Fitting an antibody to the helices of a BFD domain

A small helical protein poses an awkward chemical problem for an antibody. Greasy side chains sit close to charged ones, so a binder has to cover the former without stranding the latter away from water. The target here was a BFD domain (2Fe-2S)-binding protein from Dethiosulfovibrio, possibly just one domain of it.

Target sequence: MEDWKKAPQDTVVCESCNMTKRDVVKALASGAETVEDVIAAASGQSDRCDCKEDVQAIIDAYLPSIKSMKSGCCCKGDCC

Starting antibody Fv: VH: QVQLQQSGAELVKPGASVKLSCKASGYDITRHSMHWVKQRPGQGLEWIGEIFLLLDLENYNQIFEGKATLTVDKSSTTAYLQLSSLTSEDSAVYYCARTSGFTLDIVYWGQGTSVTVSS VL: DIVMTQSPSSLTVTAGEKVTMTCKSSQSLLLKSDGINLLTWYQQIPGQPPKLLIYWASNRHSGVPDRFTGSGSGTDFTLTISSVQAEDLAVYYCQNGFASPLTFGVGTKLELK

Predicted complex (target, then binder):
């Protein structure tokens, strides 16, 4: 999908582990920032998830929003 | 300084709906996730869900789907929890809560709103 | 869902004693890229909302006395109070912050004799 920010939240990102866009965004909201950590948080560390390119694309699409939500903080857990 | 001010206690009848409010001050309500937590008398904590406008995220605990609806009014900087089809199992204190902004550690808690469902 | 199991359910101690309580998660709470365990401890004094005590398993929140120590990694976590004081009478909850839904342990109630 070329514009992940416009996709419905229930859009399937990964058929192999039944992961939706919402699952990826929830993981980002929990503090995950890498594909490995997003998959672990979203799918319980299943090796069946072979969708790293699509997950990375969603991370990249949300990067400005993630940077915005952390603006004004010096480090994780200390500033806000 | 961040403050979460919740609406007052509610006494309601079974089958009714109630809408609880949480006025946020000291930060931009759209840039942080707002969480809601239920606590029945003498019981532990139960996560209801979160709403995070920046990420266009509404995320519910499955057991509250159809029961709870989360909204935010940006102009009044107020988050809302609506509970429908009330039963005695909905009698509890309801907290609004905000995380640190990096991870899901809840730094700020509202004072809680007591909901009592009785006939 | 990540199940959080706290032990014991209650403790009765005398003031000044050392107290240790545990929290086990059904899945690892470790963010591998950061090396951070997303385990949070809360203190709830009767009649008050919960209060953040420890974040990332071992970091005291601002204003928390240094008698409170969080430790552990992965699935096994411990909260220690080195010398219990009267104001520490509360229920202590651990919370999974790794994966949705947020889940809490049932709590450990601390009482003074």
């Amino acid at each position: 999908m070329e514009d992940w920010k416009k996709a419905p939240q229930d859009t399937v990102v990964c058929e192999s582990c039944n992961m939706t866009k919402r699952d990826v965004v929830k993981a980002l909201a929990s503090g995950a920032e890498t594909v490995e950590d997003v998959i672990a948080a979203a799918s319980g560390q299943s090796d069946r998830c072979d969708c790293k390119e699509d997950v990375q694309a969603i991370i990249d699409a949300y990067l400005p929003s993630i940077k915005s939500m952390k603006s004004g903080c010096c480090c994780k857990g200390d500033c806000c | 300084q961040v403050q979460l001010q919740q609406s007052g206690a509610e006494l309601v009848k079974p089958g009714a709906s109630v809408k609880l409010s949480c006025k946020a001050s000291g930060y931009d309500i759209t840039r942080h996730s707002m969480h809601w937590v239920k606590q029945r008398p003498g019981q532990g904590l139960e996560w209801i869900g979160e709403i995070f406008l920046l990420l266009d995220l509404e995320n519910y605990n499955q057991i509250f789907e159809g029961k709870a609806t989360l909204t935010v009014d940006k102009s009044s900087t107020t988050a809302y929890l609506q509970l429908s089809s009330l039963t005695s199992e909905d009698s509890a204190v309801y907290y609004c809560a905000r995380t640190s902004g990096f991870t899901l550690d809840i730094v700020y808690w509202g004072q809680g709103t007591s909901v009592t469902v009785s006939s | 869902d990540i199940v959080m199991t706290q032990s014991p359910s209650s403790l009765t101690v005398t003031a000044g004693e050392k107290v240790t309580m545990t929290c086990k998660s059904s899945q690892s709470l470790l963010l591998k890229s950061d090396g951070i365990n997303l385990l949070t401890w809360y203190q709830q004094i009767p009649g008050q909302p919960p209060k953040l005590l420890i974040y990332w398993a071992s970091n005291r929140h601002s204003g928390v006395p240094d008698r409170f120590t969080g430790s552990g990694s992965g699935t096994d976590f411990t909260l220690t109070i080195s010398s219990v004081q009267a104001e520490d009478l509360a229920v202590y909850y651990c919370q999974n912050g790794f994966a949705s839904p947020l889940t809490f342990g049932v709590g450990t109630k601390l009482e003074l004799k």

All structures and binding effects described here came from a prediction model, not from experiments. Numbering runs sequentially along each chain, rather than by an antibody scheme.

At the outset, heavy-chain CDR-H2 lay against a hydrophobic patch formed by the target's V25, A29, Y62 and M69, while light-chain CDR-L1 met its acidic E36 and D37. A script chose the swaps, and each mutant was compared with the parent sequence, meaning the best design up to that point.

The first mutant was heavy-chain S100→F, at a CDR-H3 serine with no consistent target contact. It was expected to reduce affinity. The new ring did reach G77 and C79 in the target's tail, but leaning on a probably flexible loop may not have repaid the added bulk.

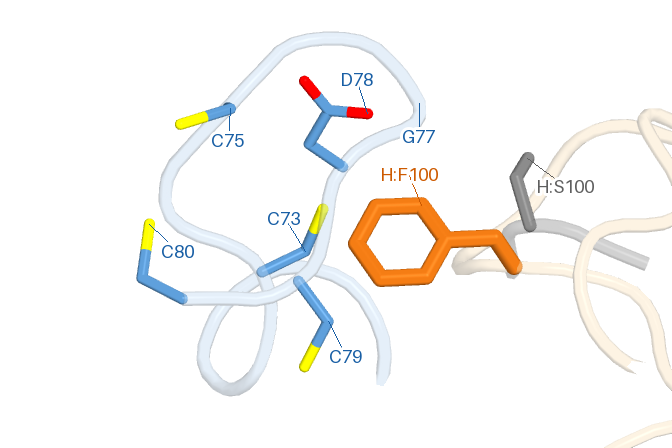
Heavy-chain S100→F near target G77 and C79, with the old side chain gray, the new one orange and target residues blue. Here and below, any dashes link polar atoms that lie close in one sampled model; a bond that most other predictions lack is treated as absent in the text.

Next came heavy-chain L54→Y / light-chain Q27→N. The leucine rested on target S65 and M69, and the glutamine only grazed target G44. Predicted affinity hardly moved. Tyrosine kept both of the leucine's partners and asparagine made no lasting contact. Although some packing elsewhere slipped, heavy-chain position 54 seemed to have room for a ring.

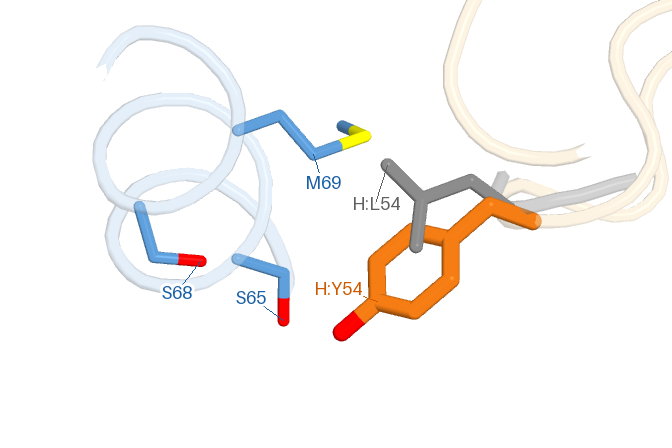
Heavy-chain L54→Y beside target S65, S68 and M69.

Heavy-chain F102→L / light-chain F98→H replaced two phenylalanines, the first lying against target K70, C73 and K76, the second against target A40 and A41. By the model, this mutant was far less likely to bind. No reliable pose emerged, so neither swap could be singled out, though a polar histidine is plausibly a poor cover for two alanines.

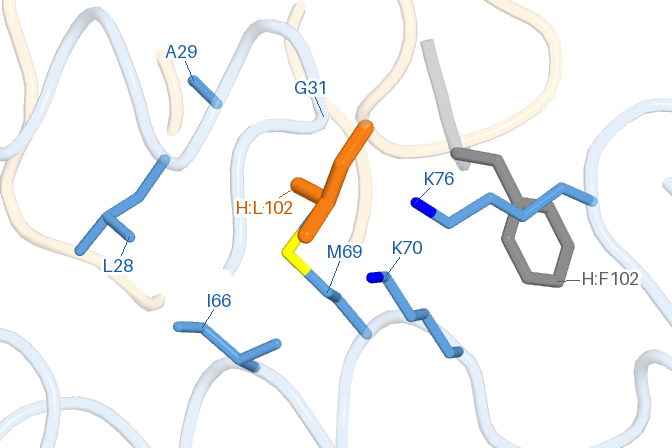
Heavy-chain F102→L, overlaid on the parent's pose, near target M69, K70 and K76.

In heavy-chain L57→I / L104→F, the first leucine had been touching target V25 and K26, and the second target S30. A large loss of affinity was expected. The model could not place this antibody with confidence. Both swaps preserved hydrophobicity, which suggested that shape mattered at one or both sites.

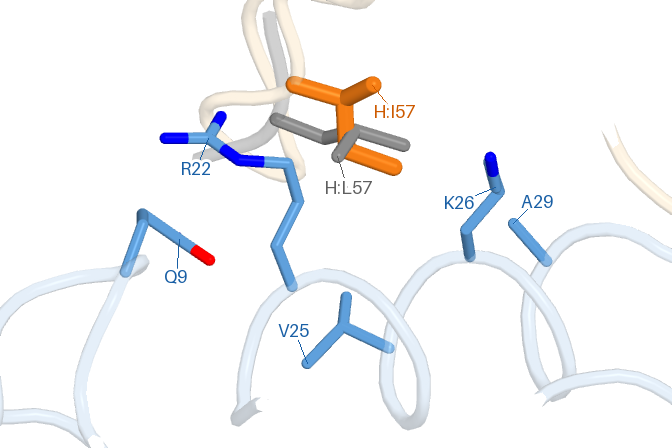
Heavy-chain L57→I near target V25, K26 and A29.

Heavy-chain L57→W changed only the leucine over target V25 and K26. This mutant was much less likely to bind, by the model, and again had no trustworthy pose. Together with the isoleucine mutant, it hinted at a spot that suited leucine's particular size and branching.

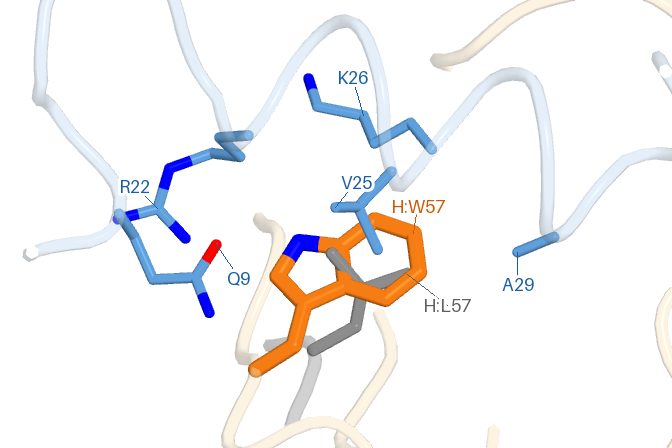
Heavy-chain L57→W near target R22, V25 and K26.

Heavy-chain D56→K / F102→Y altered an aspartate whose backbone hydrogen-bonded to target Q9, along with the ring against target K70, C73 and K76. The pair was expected to reduce affinity sharply. The Q9 bond survived, and tyrosine bonded to the backbone of target K70 while touching K70 and C74, but heavy-chain L57 lost target V25. Reversing a charge near the target's R22 and K26 may have hurt, though that swap was never isolated.

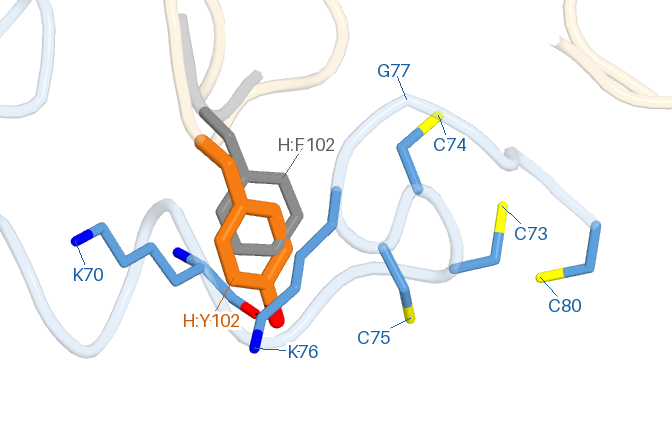
Heavy-chain F102→Y among target K70, C73, C74 and K76.

Heavy-chain R98→Q removed an arginine that just brushed target C80. By the model, binding became far less likely. Glutamine found no stable partner, and despite some gains elsewhere, heavy-chain R31, L54 and L57 each lost a contact. An arginine at the base of CDR-H3 often braces the loop, so the damage may have been indirect.

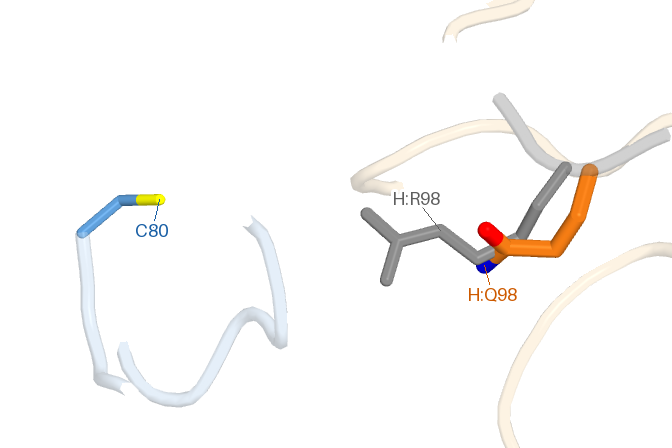
Heavy-chain R98→Q near target C80.

The mutant heavy-chain F52→N / F102→R exchanged the ring on target A29 and M69 and the ring on target K70, C73 and K76. It was expected to enhance affinity, and it became the parent sequence. Asparagine only skimmed M69, while arginine hydrogen-bonded to the backbone of target G31 and lay along K70 despite their like charges. Heavy-chain L55 now also reached target I66 and M69. The new bond or a better-seated CDR-H2 could explain the gain, but the two swaps could not be separated.

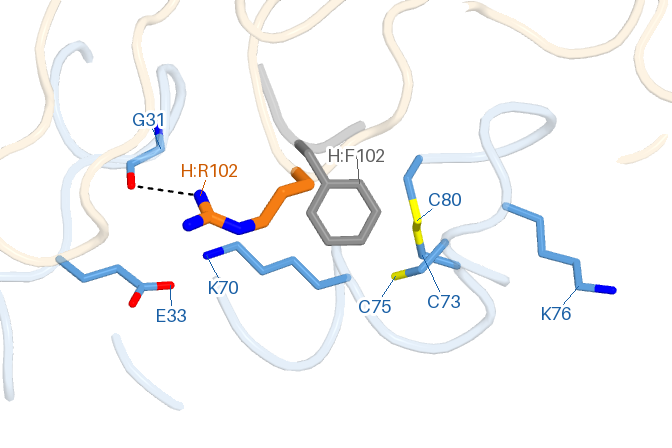
Heavy-chain F102→R near target G31, E33 and K70.

Heavy-chain L55→I / light-chain S100→L followed. The leucine covered target V25, A29, Y62, I66 and M69, with a backbone bond to target Q9, and the serine touched target K26. Predicted affinity fell steeply. The new light-chain leucine still met K26, but isoleucine lost A29 and Q9, and heavy-chain L57 lost V25. Branching closer to the backbone may have spoiled the fit, though the light-chain swap could have contributed.

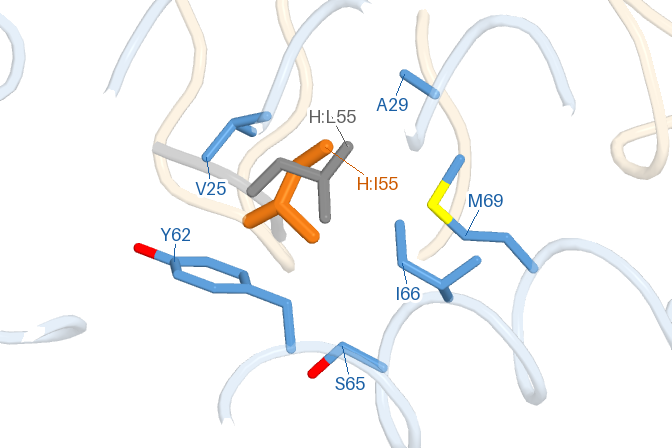
Heavy-chain L55→I at target V25, A29, Y62, I66 and M69.

Heavy-chain R31→S / light-chain F98→I changed an arginine hydrogen-bonded to target S68 and the ring over target A40 and A41. The model made this mutant much less likely to bind. Serine merely grazed target M69, and isoleucine made only faint contact with target S30 and A41. Both replacements probably lacked the reach of the originals.

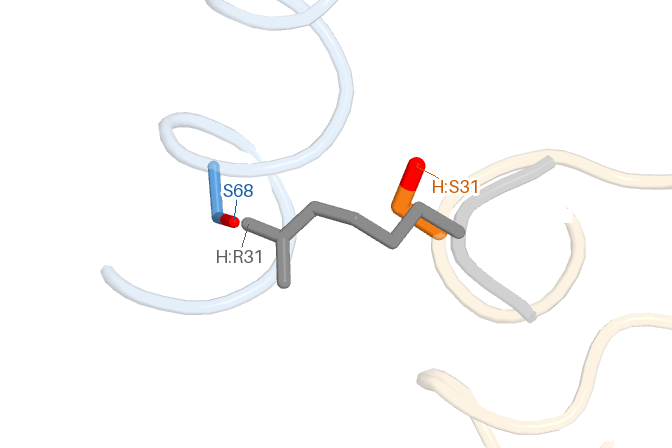
Heavy-chain R31→S near target S68.

With heavy-chain Y108→W / light-chain H61→Y, the swaps fell on residues at the fringe of target C79 and D78, respectively. Affinity was expected to stay about the same. Tryptophan settled on target C75 and tyrosine brushed C75 and K76, suggesting again that extra packing on the tail was worth little.

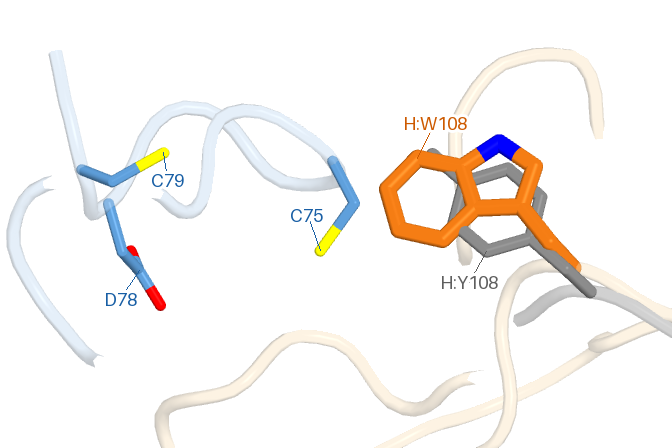
Heavy-chain Y108→W near target C75, D78 and C79.

Light-chain H61→Y was then tried alone, replacing the histidine's slight contact with target D78. The mutant was about as likely to bind as the parent sequence, by the model. Tyrosine held no persistent contact, so the position appeared peripheral.

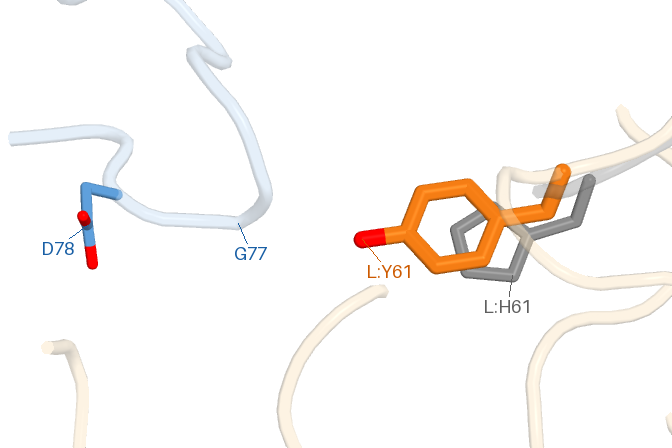
Light-chain H61→Y near target G77 and D78.

Light-chain Y55→I / S62→T involved a framework tyrosine glancing off target K76 and G77, and a serine glancing off target D78. No real change in affinity was expected. Neither replacement engaged the target, so those faint tail contacts were apparently dispensable.

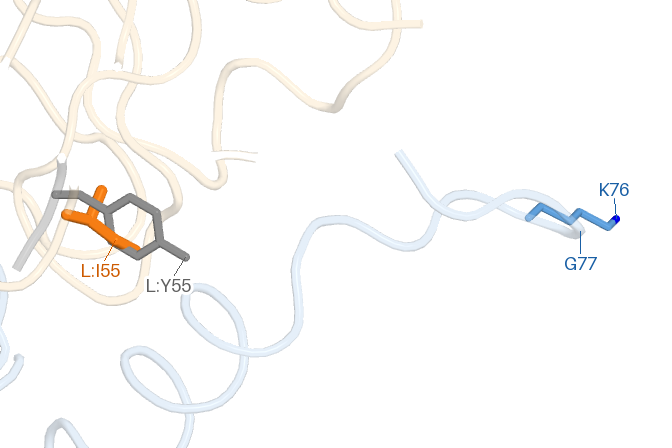
Light-chain Y55→I near target K76 and G77.

In heavy-chain T103→H / light-chain L31→V, the threonine had lightly touched target S30 and G31, and the leucine had sat on target A32 and D37. This mutant was less likely to bind, by the model. Histidine only grazed S30 and valine scarcely reached D37. Light-chain K32 lost its salt bridge to target E36, and light-chain S33 its backbone bond to D37, so the shorter valine may have unsettled CDR-L1.

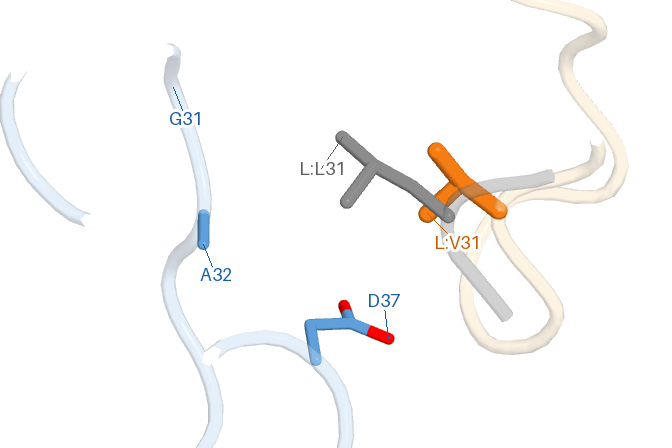
Light-chain L31→V near target G31, A32 and D37.

Light-chain G97→K put a long side chain on a CDR-L3 glycine that had minimal contact with target S30. The swap was expected to enhance affinity and was carried into the parent sequence. The lysine's backbone hydrogen-bonded to S30, heavy-chain L104 shifted from S30 onto target M69, and heavy-chain R102 stopped packing against target K70. Since the new bond used the backbone, lysine may have helped by shaping the loop rather than by pairing its charge.

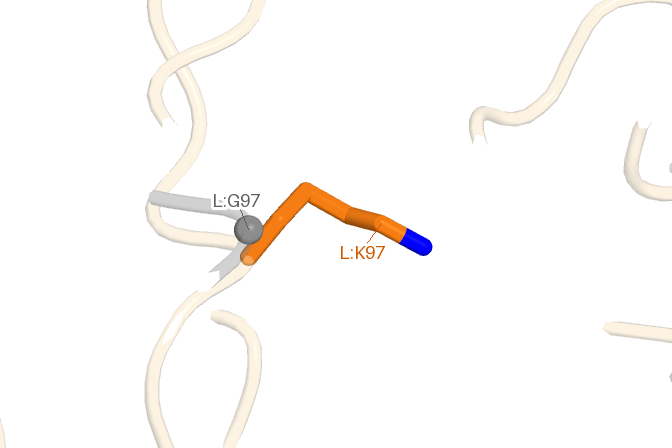
Light-chain G97→K, with no target residue close enough to be drawn.

Heavy-chain L104→I / light-chain K97→E altered the leucine now on target M69 and K70 and the lysine bonded to target S30. A large drop in affinity was expected. Isoleucine sat on S30 instead, and glutamate lost the hydrogen bond. Altered branching, added negative charge facing a partly acidic surface, or both could have been responsible.

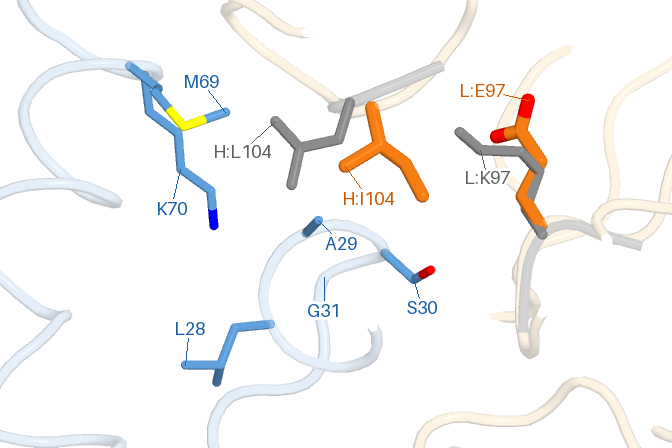
Heavy-chain L104→I / light-chain K97→E near target S30, M69 and K70.

Heavy-chain E58→N / N59→S changed a glutamate that skimmed target R22 and an asparagine resting on target K26. By the model, the likelihood of binding was essentially unchanged. The new asparagine's backbone bonded to R22 and serine kept K26, so this edge of CDR-H2 seemed tolerant of small polar residues.

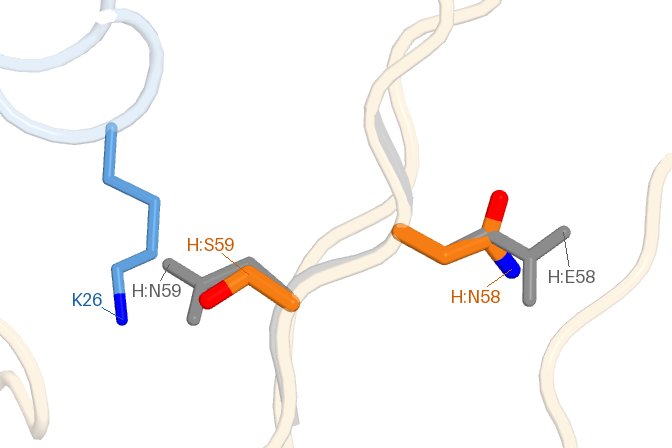
Heavy-chain E58→N / N59→S near target K26.

The best design overall carried heavy-chain F52→N / F102→R and light-chain G97→K. It had a confidently modelled interface and was predicted to be far more likely to bind than the starting antibody.

Final sequence: VH: QVQLQQSGAELVKPGASVKLSCKASGYDITRHSMHWVKQRPGQGLEWIGEINLLLDLENYNQIFEGKATLTVDKSSTTAYLQLSSLTSEDSAVYYCARTSGRTLDIVYWGQGTSVTVSS VL: DIVMTQSPSSLTVTAGEKVTMTCKSSQSLLLKSDGINLLTWYQQIPGQPPKLLIYWASNRHSGVPDRFTGSGSGTDFTLTISSVQAEDLAVYYCQNKFASPLTFGVGTKLELK

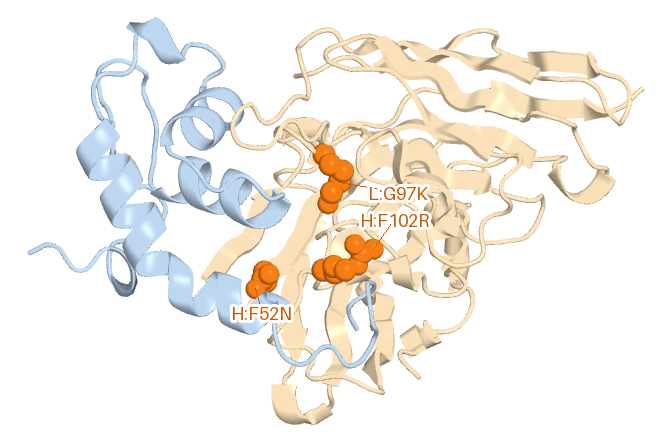
The whole final complex, with the target pale blue, the antibody pale orange and side chains that differ from the start as orange spheres.

The predictions favored leucines on the target's hydrophobic helical surface: heavy-chain L55 across V25, A29, Y62, I66 and M69, heavy-chain L57 on V25 and K26, and heavy-chain L104 on M69 and K70. On the neighboring helix, they favored light-chain F98 over target A40 and A41, with light-chain L31, K32 and S33 supplying packing, a salt bridge and hydrogen bonds around target E36 and D37. Heavy-chain R31 and R98, bonded to the backbones of target S68 and C80, were worth keeping, as was light-chain K97 beside target S30. Heavy-chain N52 and R102 were favored as a pair, although neither held a firm contact in the final model.

The predictions argued against treating isoleucine or valine as stand-ins for the interface leucines, enlarging heavy-chain L57, or giving up the ring of light-chain F98, although most of that evidence came from paired swaps. Adding aromatic bulk against the target's cysteine-rich tail brought no predicted benefit.